# Tuning an antibody against a plasmid stabilization protein

The target is a plasmid stabilization protein from Pseudomonadota.

Target sequence: MPHLTFAVSAQRDLDRLRRFLLEKNPLAAKRATQAIKMHTSALTTAPEMGRPSDTIAGVRELLVPFGDAGYIVRYGYNERRDEVFILRVWHQKETGY

Starting antibody Fv, numbered sequentially along each chain: VH: QVQLVQSGAEVKKPGSSVKVSCKASGGNVSYFVISWVRQAPGQGLEWMGWIVSYYRIKNYAQKFQGRVIITADESSNTAYMELNSLKSEDTAVYYCAKDLYDNTENVIEGLGTELGIWGQGTMVTVSS VL: DIVLTQTPLSLPVSLGDQASISCRSSQSIDDGYGDDELHWYLQKPGQSPKLLIYKVSNRFSGVPDRFSGSGSGTDFTLKISRVEAEDLGVYFCSQTDINERITFGAGTKLELK

Structure prediction before any mutation:
Amino acid sequence: MPHLTFAVSAQRDLDRLRRFLLEKNPLAAKRATQAIKMHTSALTTAPEMGRPSDTIAGVRELLVPFGDAGYIVRYGYNERRDEVFILRVWHQKETGY
Amino acid sequence: QVQLVQSGAEVKKPGSSVKVSCKASGGNVSYFVISWVRQAPGQGLEWMGWIVSYYRIKNYAQKFQGRVIITADESSNTAYMELNSLKSEDTAVYYCAKDLYDNTENVIEGLGTELGIWGQGTMVTVSS
Amino acid sequence: DIVLTQTPLSLPVSLGDQASISCRSSQSIDDGYGDDELHWYLQKPGQSPKLLIYKVSNRFSGVPDRFSGSGSGTDFTLKISRVEAEDLGVYFCSQTDINERITFGAGTKLELK
């Protein structure tokens, strides 16, 4: 079973996202956190479900739908060690992601 | 304390390839973000790419895509940059540099691009 | 591609002067979170570059407090409150985009009048 790790950079991203939402809508903050957790935990059974990055070899990007947009989770998978590591999380931008 | 020591200067002919080494000490190179940056004589800095070999992640500048190969070898604790099809404009000092994060097999802090530790540079001269 | 434009390209000073170096991005870099992936390096003659300021305003270890960084969006500034001889050299800004690619400015040479 793949081991799932969040890098410190991803933990800081999640803290920033949570703080932003808590100011505007505490229930949205909870629901967004739950959506990200649910989709990232699916990587423990389907580590290659994210789209391969067009620019960064070895990196995949997972879309976490939420409301009218969503979050992008940037992660890697080391198949030899069976490890998934979450690098960054950000809110999807208006431009073509 | 992490240190990066690079291989010595090289003189190459156009059309050939060069492979510069960057030996790490004070840590395991596999967990480092190792960038390669070059500087032509009298010119500025140009980022070429980076690697984190433990995670099998590589990122290349678009300009060098297809000509540069960045690798790392854990057994020798050494990163490498190979530049193919050399031209006279590839004459430069080539640096390796490490990010600010202190990743280990037990703790992953992140993958950064702030270049906190630099090798001494390797002059590569391309002339006929 | 993001272009970083540094001004001035050459900055003659006397020791003790205040110095100010500008770095401007061709567009606001959308890295997903924060416009703060802007860093400053100093390259003294005959040496490798060294990290000076990271994430706009954070001094790297061992960097004197006469160095300060500021800015947001597309406009960033490095200031030296009182130039010392050891500060002479070429200053580079850099930025990292959302795809974790690094670009450098062309450099600003801080030199004696």

Every structure and outcome here is a computational prediction, and none comes from an assay.

## 1. Heavy-chain 109, light-chain 99

Heavy-chain E109 in CDR-H3 makes backbone hydrogen bonds with target V8 and S9, while light-chain N99 in CDR-L3 rests against target T55. What do heavy-chain E109L and light-chain N99D do?

Result: The design is a far poorer predicted binder, and the start remains the baseline. No reliable pose emerges to show which swap is responsible.

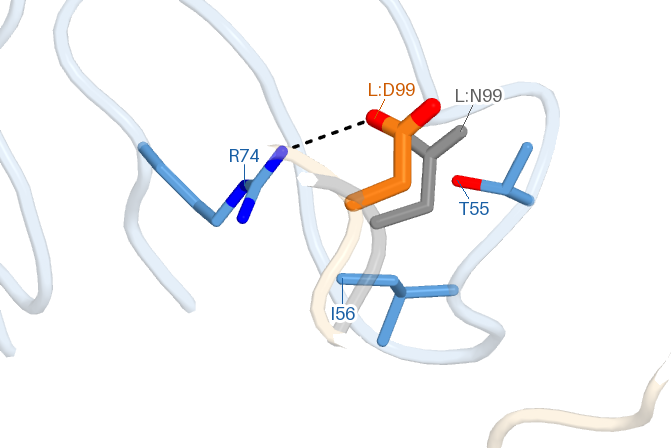
Light-chain N99D near target T55, I56 and R74, with the old side chain gray, the new one orange and the target blue. In every panel, a dashed line is a polar contact in that particular model; the discussion ignores those that don't recur across predictions.

## 2. Heavy-chain 57, light-chain 33 and 98

Heavy-chain I57 in CDR-H2 contacts target V59 and F85. Light-chain Y33 in CDR-L1 meets target R16, L17, W90 and H91, and light-chain I98 contacts target W90 and R74. How do heavy-chain I57T and light-chain Y33F and I98L fare?

Result: They are predicted to weaken binding greatly and are dropped. The pose is uncertain, but polar threonine may suit the hydrophobic V59/F85 patch poorly.

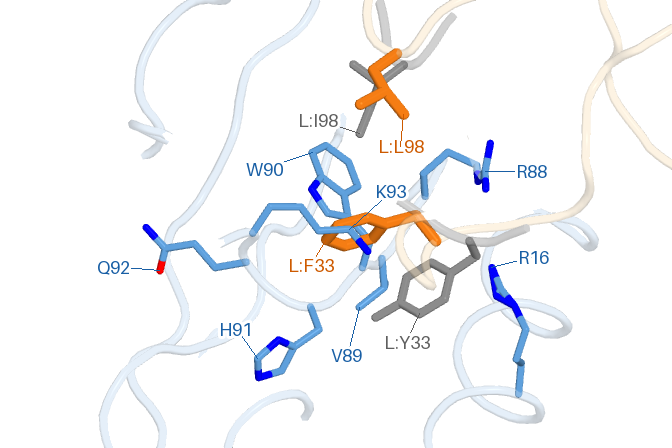
Light-chain Y33F and I98L, overlaid on the baseline pose, near target R16, R88 and W90.

## 3. Heavy-chain 57, light-chain 33

With heavy-chain I57 still on target V59 and F85, and light-chain Y33 around target W90, what about heavy-chain I57L and light-chain Y33P?

Result: This better predicted binder becomes the baseline. L57 adds target G58 to its contacts, and P33 settles against target R88 and W90. Leucine's branching may fit better, or proline may stiffen CDR-L1; neither swap is tested alone.

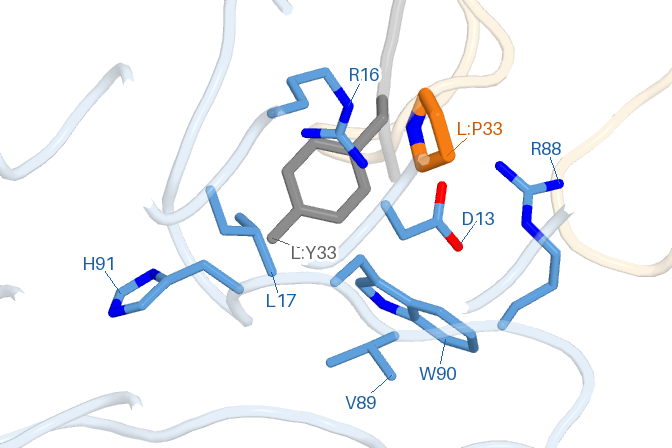
Light-chain Y33P near target R16, R88 and W90.

## 4. Heavy-chain 57, light-chain 101

Heavy-chain L57 covers target G58, V59 and F85, and light-chain R101 leans on target T55. Do aromatic rings help, through heavy-chain L57F and light-chain R101Y?

Result: The pair is computed to be strongly unfavorable, so the baseline stands. Y101 retains T55, but F57 trades F85 for target G76 and L87, and heavy-chain I108 loses target A7. The ring at 57 may be too bulky.

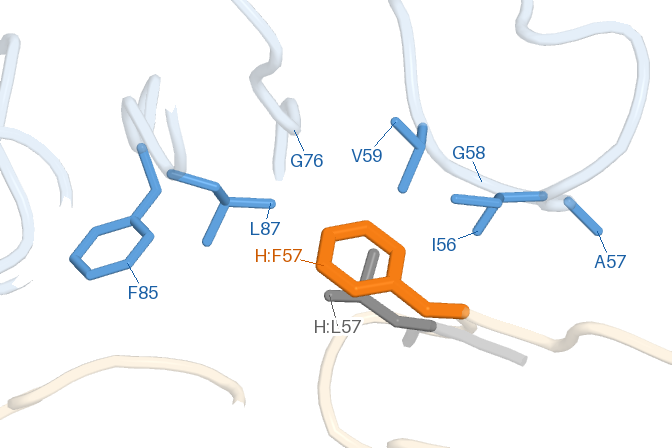
Heavy-chain L57F among target V59, G76, F85 and L87.

## 5. Heavy-chain 109, light-chain 99

Heavy-chain E109 bonds backbone to backbone with target S9, and light-chain N99 hydrogen-bonds to target T55. What follows from heavy-chain E109S and light-chain N99Y?

Result: Predicted binding weakens sharply, and both swaps are discarded. The complex cannot be modelled with confidence. As in design 1, at least one of these positions seems sensitive to replacement.

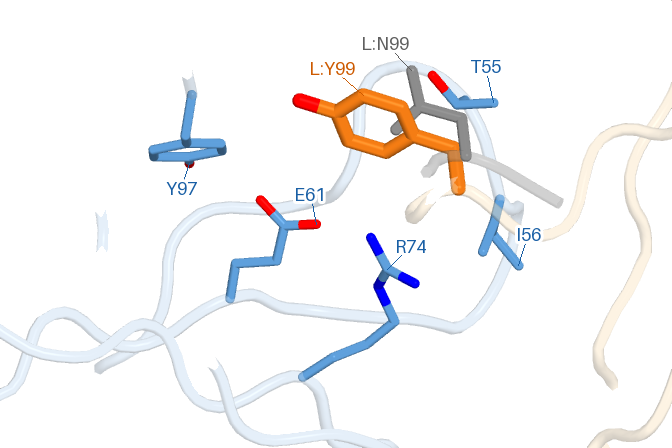
Light-chain N99Y near target T55, I56 and R74.

## 6. Heavy-chain 54 and 55

In CDR-H2, heavy-chain Y54 lies against target R81 and hydrogen-bonds to it, while Y55 contacts target F85. Can heavy-chain Y54Q and Y55H take over?

Result: The design is a much poorer predicted binder and is set aside. Its placement is unresolved, though smaller, more polar histidine may cover F85 less well.

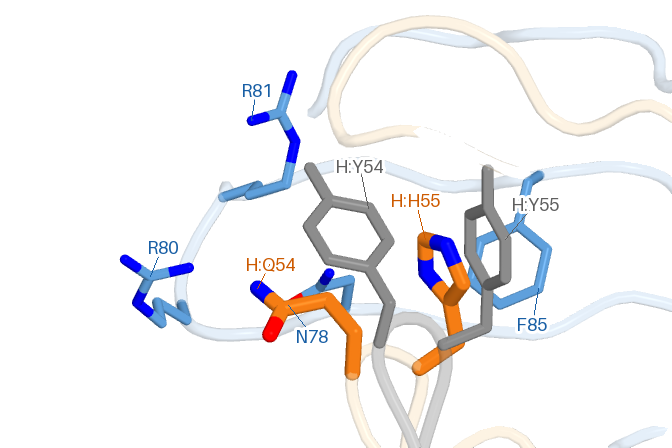
Heavy-chain Y54Q and Y55H near target N78, R80, R81 and F85.

## 7. Heavy-chain 54 and 58

Heavy-chain Y54 bonds to target R81, and heavy-chain K58 pairs its backbone with target A57. What happens with heavy-chain Y54F and K58A?

Result: Predicted binding is about the same, and the baseline stays. F54 still meets R81 without the hydrogen bond, and A58 preserves the backbone pairing. The hydroxyl and the lysine side chain both appear dispensable.

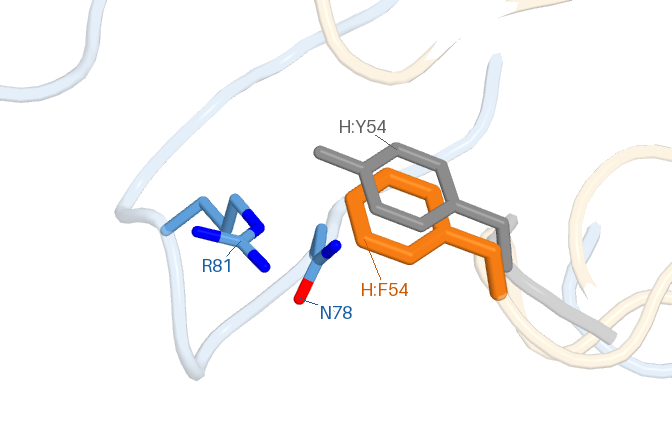
Heavy-chain Y54F beside target N78 and R81.

## 8. Heavy-chain 55, 101 and 105

Heavy-chain Y55 sits on target F85, while Y101 and E105 in CDR-H3 only graze target R12 and R81, respectively. What do heavy-chain Y55G, Y101R and E105N bring?

Result: They are computed to be unfavorable and are not kept. G55 hardly reaches target N78 and F85, and the other two make no lasting contact. Losing the ring against F85 is a plausible cost.

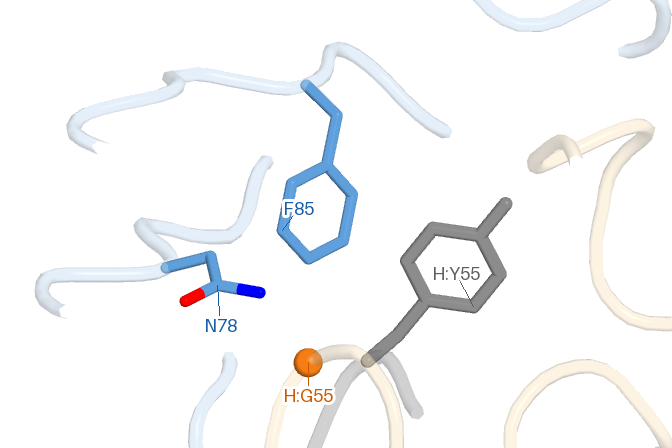
Heavy-chain Y55G near target N78 and F85.

## 9. Heavy-chain 57 and 109, light-chain 33

Heavy-chain L57 contacts target G58, V59 and F85, heavy-chain E109 bonds to target S9, and light-chain P33 meets target R88 and W90. How do heavy-chain L57I and E109D fare with light-chain P33D?

Result: This poorer predicted binder leaves the baseline in place. D109 keeps its backbone bond, but I57 loses G58 and D33 merely brushes target R16. Reduced packing probably outweighs any attraction between aspartate and the nearby arginines.

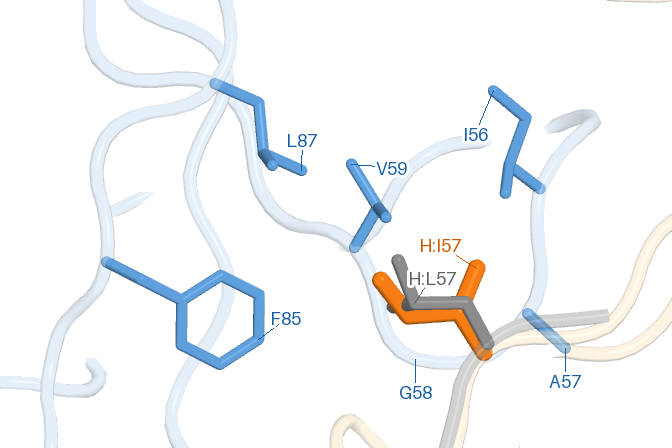
Heavy-chain L57I near target G58, V59 and F85.

## 10. Heavy-chain 55 and 57

Heavy-chain Y55 and L57 share target F85. What if one grows and the other shrinks, through heavy-chain Y55W and L57S?

Result: The swaps are predicted to weaken binding severely and are dropped. No dependable pose is found; serine may leave the hydrophobic patch uncovered, or tryptophan may crowd it.

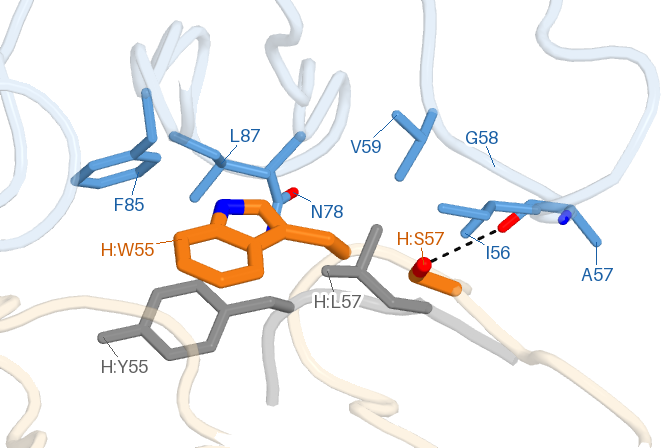
Heavy-chain Y55W and L57S near target V59, N78 and F85.

## 11. Heavy-chain 101, light-chain 37

Heavy-chain Y101 skims target R12, and light-chain E37 in CDR-L1 has no stable target contact. What comes of heavy-chain Y101G and light-chain E37R?

Result: The pair is predicted to strengthen binding and enters the baseline. The contacts do not explain why: G101 makes no persistent contact, and R37 sits near target R88, which should repel it.

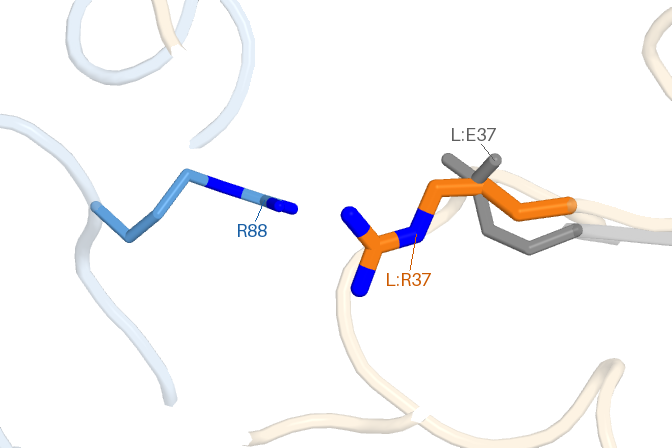
Light-chain E37R near target R88.

## 12. Heavy-chain 56 and 57, light-chain 31

Heavy-chain R56 lies against the similarly charged target R80, and L57 covers target G58, V59 and F85. Light-chain D31 makes no regular contact. What about heavy-chain R56T and L57S with light-chain D31P?

Result: The combination is computed to be highly unfavorable, and the baseline holds. T56 and P31 touch the target only lightly. S57 hydrogen-bonds to the backbone of target A57, probably a poor exchange for leucine's packing.

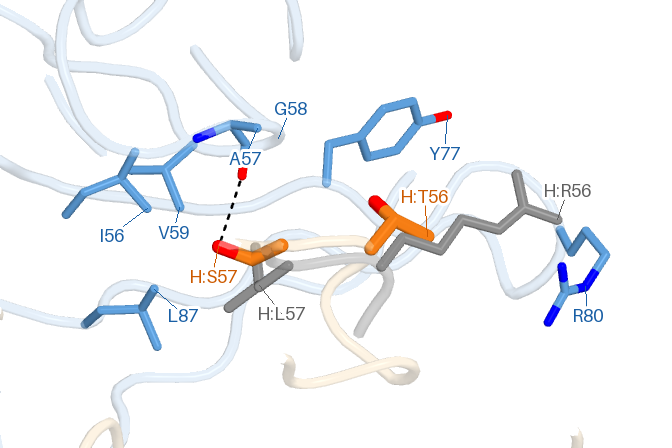
Heavy-chain R56T and L57S near target A57, V59 and R80.

## 13. Heavy-chain 57 and 108

Heavy-chain I108 contacts target A7 and F85 and pairs its backbone with target V8. L57 also touches F85. Do heavy-chain L57N and I108Y suit this surface?

Result: The design is a far poorer predicted binder and is not retained. Its pose is unreliable, but both swaps replace aliphatic side chains around F85, suggesting a mismatch in polarity or size.

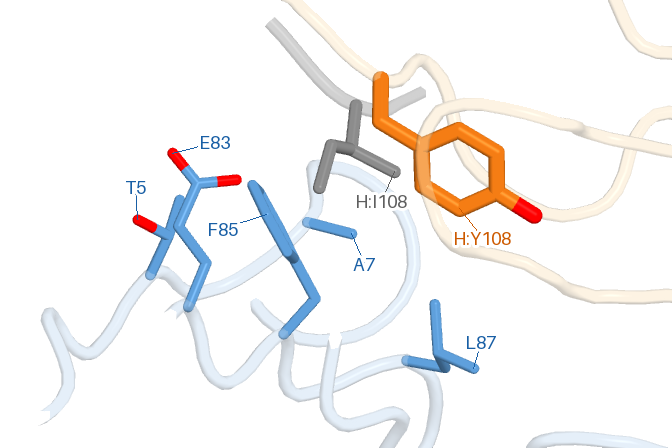
Heavy-chain I108Y near target A7, F85 and L87.

## 14. Heavy-chain 54 and 111

Heavy-chain Y54 bonds to target R81, and L111 in CDR-H3 lightly touches target L87. What do heavy-chain Y54Q and L111R change?

Result: Predicted binding falls steeply, and the baseline stays. There is no trustworthy pose to inspect. Arginine may be unwelcome beside hydrophobic L87, although Y54Q, shared with design 6, could also contribute.

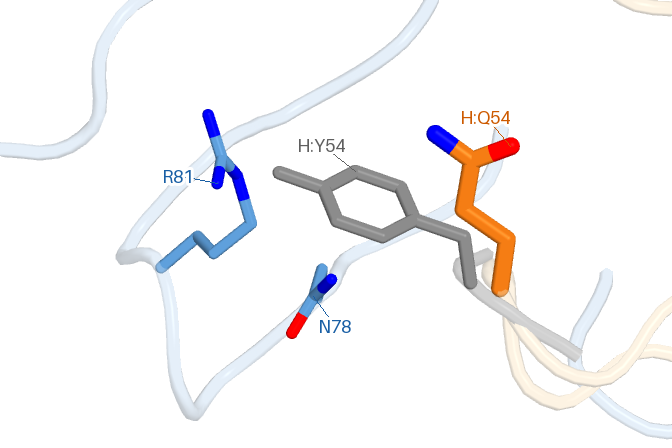
Heavy-chain Y54Q near target N78 and R81.

## 15. Heavy-chain 54 and 103, light-chain 34

Heavy-chain Y54 lies on target R81, heavy-chain N103 in CDR-H3 has no steady partner, and light-chain G34 in CDR-L1 grazes target R16. How do heavy-chain Y54N and N103F fare with light-chain G34L?

Result: The design is a better predicted binder and becomes the baseline. N54 hydrogen-bonds to target R80, F103 meets target L87, and L34 reaches target Y97. Added hydrophobic contact probably helps, though no swap is isolated.

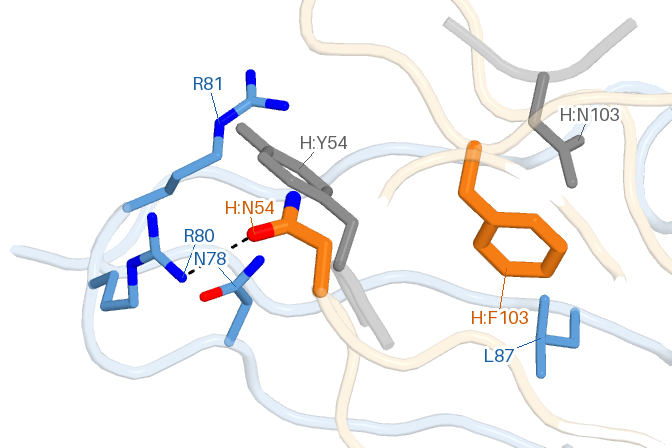
Heavy-chain Y54N and N103F near target R80, R81 and L87.

## 16. Heavy-chain 53, 112 and 116

Heavy-chain S53 in CDR-H2, and G112 and G116 in CDR-H3, have no sustained target contact. What do heavy-chain S53D, G112E and G116A do?

Result: Predicted binding is essentially unchanged, so none is kept. E112 forms a salt bridge with target R12, but light-chain D35 loses its own, so the two may cancel. D53 and A116 find no steady partner.

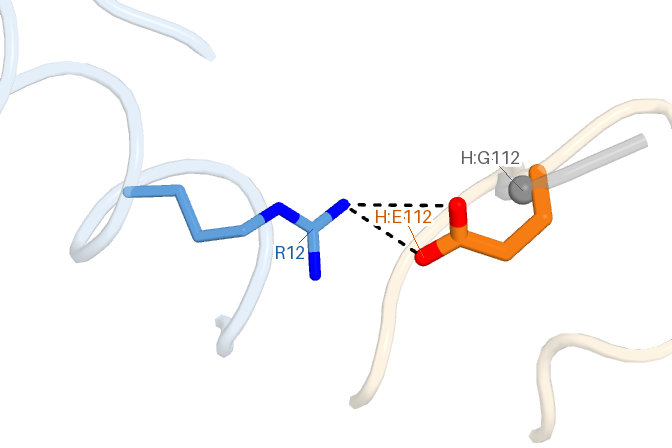
Heavy-chain G112E beside target R12.

## 17. Heavy-chain 53 and 112

From those same unengaged positions, how do heavy-chain S53D and G112E perform without G116A?

Result: They are computed to be roughly neutral, and the baseline remains. E112 again takes target R12 from light-chain D35, and heavy-chain N54 loses its bond to target R80. G116A apparently makes little difference.

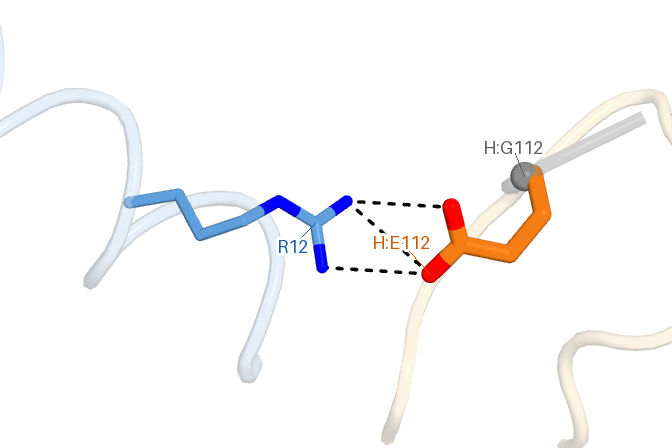
Heavy-chain G112E near target R12.

## What this target wants

Design 15 is the best overall, a far better predicted binder than the start, with a confidently modelled interface. It carries heavy-chain Y54N, I57L, Y101G and N103F, and light-chain Y33P, G34L and E37R.

Final sequence: VH: QVQLVQSGAEVKKPGSSVKVSCKASGGNVSYFVISWVRQAPGQGLEWMGWIVSNYRLKNYAQKFQGRVIITADESSNTAYMELNSLKSEDTAVYYCAKDLGDFTENVIEGLGTELGIWGQGTMVTVSS VL: DIVLTQTPLSLPVSLGDQASISCRSSQSIDDGPLDDRLHWYLQKPGQSPKLLIYKVSNRFSGVPDRFSGSGSGTDFTLKISRVEAEDLGVYFCSQTDINERITFGAGTKLELK

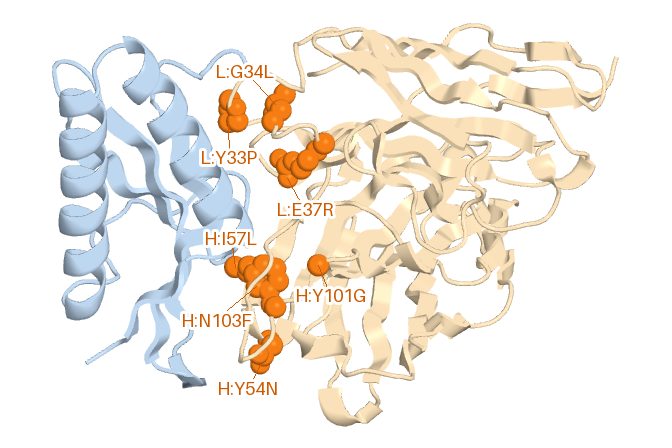
The final complex, with the target pale blue, the binder pale orange and changed side chains as orange spheres.

The predictions favor hydrophobic cover around target F85 and L87: tyrosine at heavy-chain 55, leucine at 57, phenylalanine at 103 and isoleucine at 108. Around target W90 and Y97, they favor light-chain P33, L34 and I98. Because swaps come in groups, these individual preferences are inferences.

Polar contacts complete the modelled interface. Heavy-chain 58, 108 and 109 pair backbones with target A57, V8 and S9, and heavy-chain N54 bonds to target R80. Acidic light-chain E100 pairs with target R74 and R88, and light-chain D35 with target R12.

The predictions argue against polar or aromatic residues at heavy-chain 57, replacing heavy-chain Y55, and changing heavy-chain E109 and light-chain N99 together. Adding another acid beside target R12 brings no predicted gain when it simply replaces an existing salt bridge.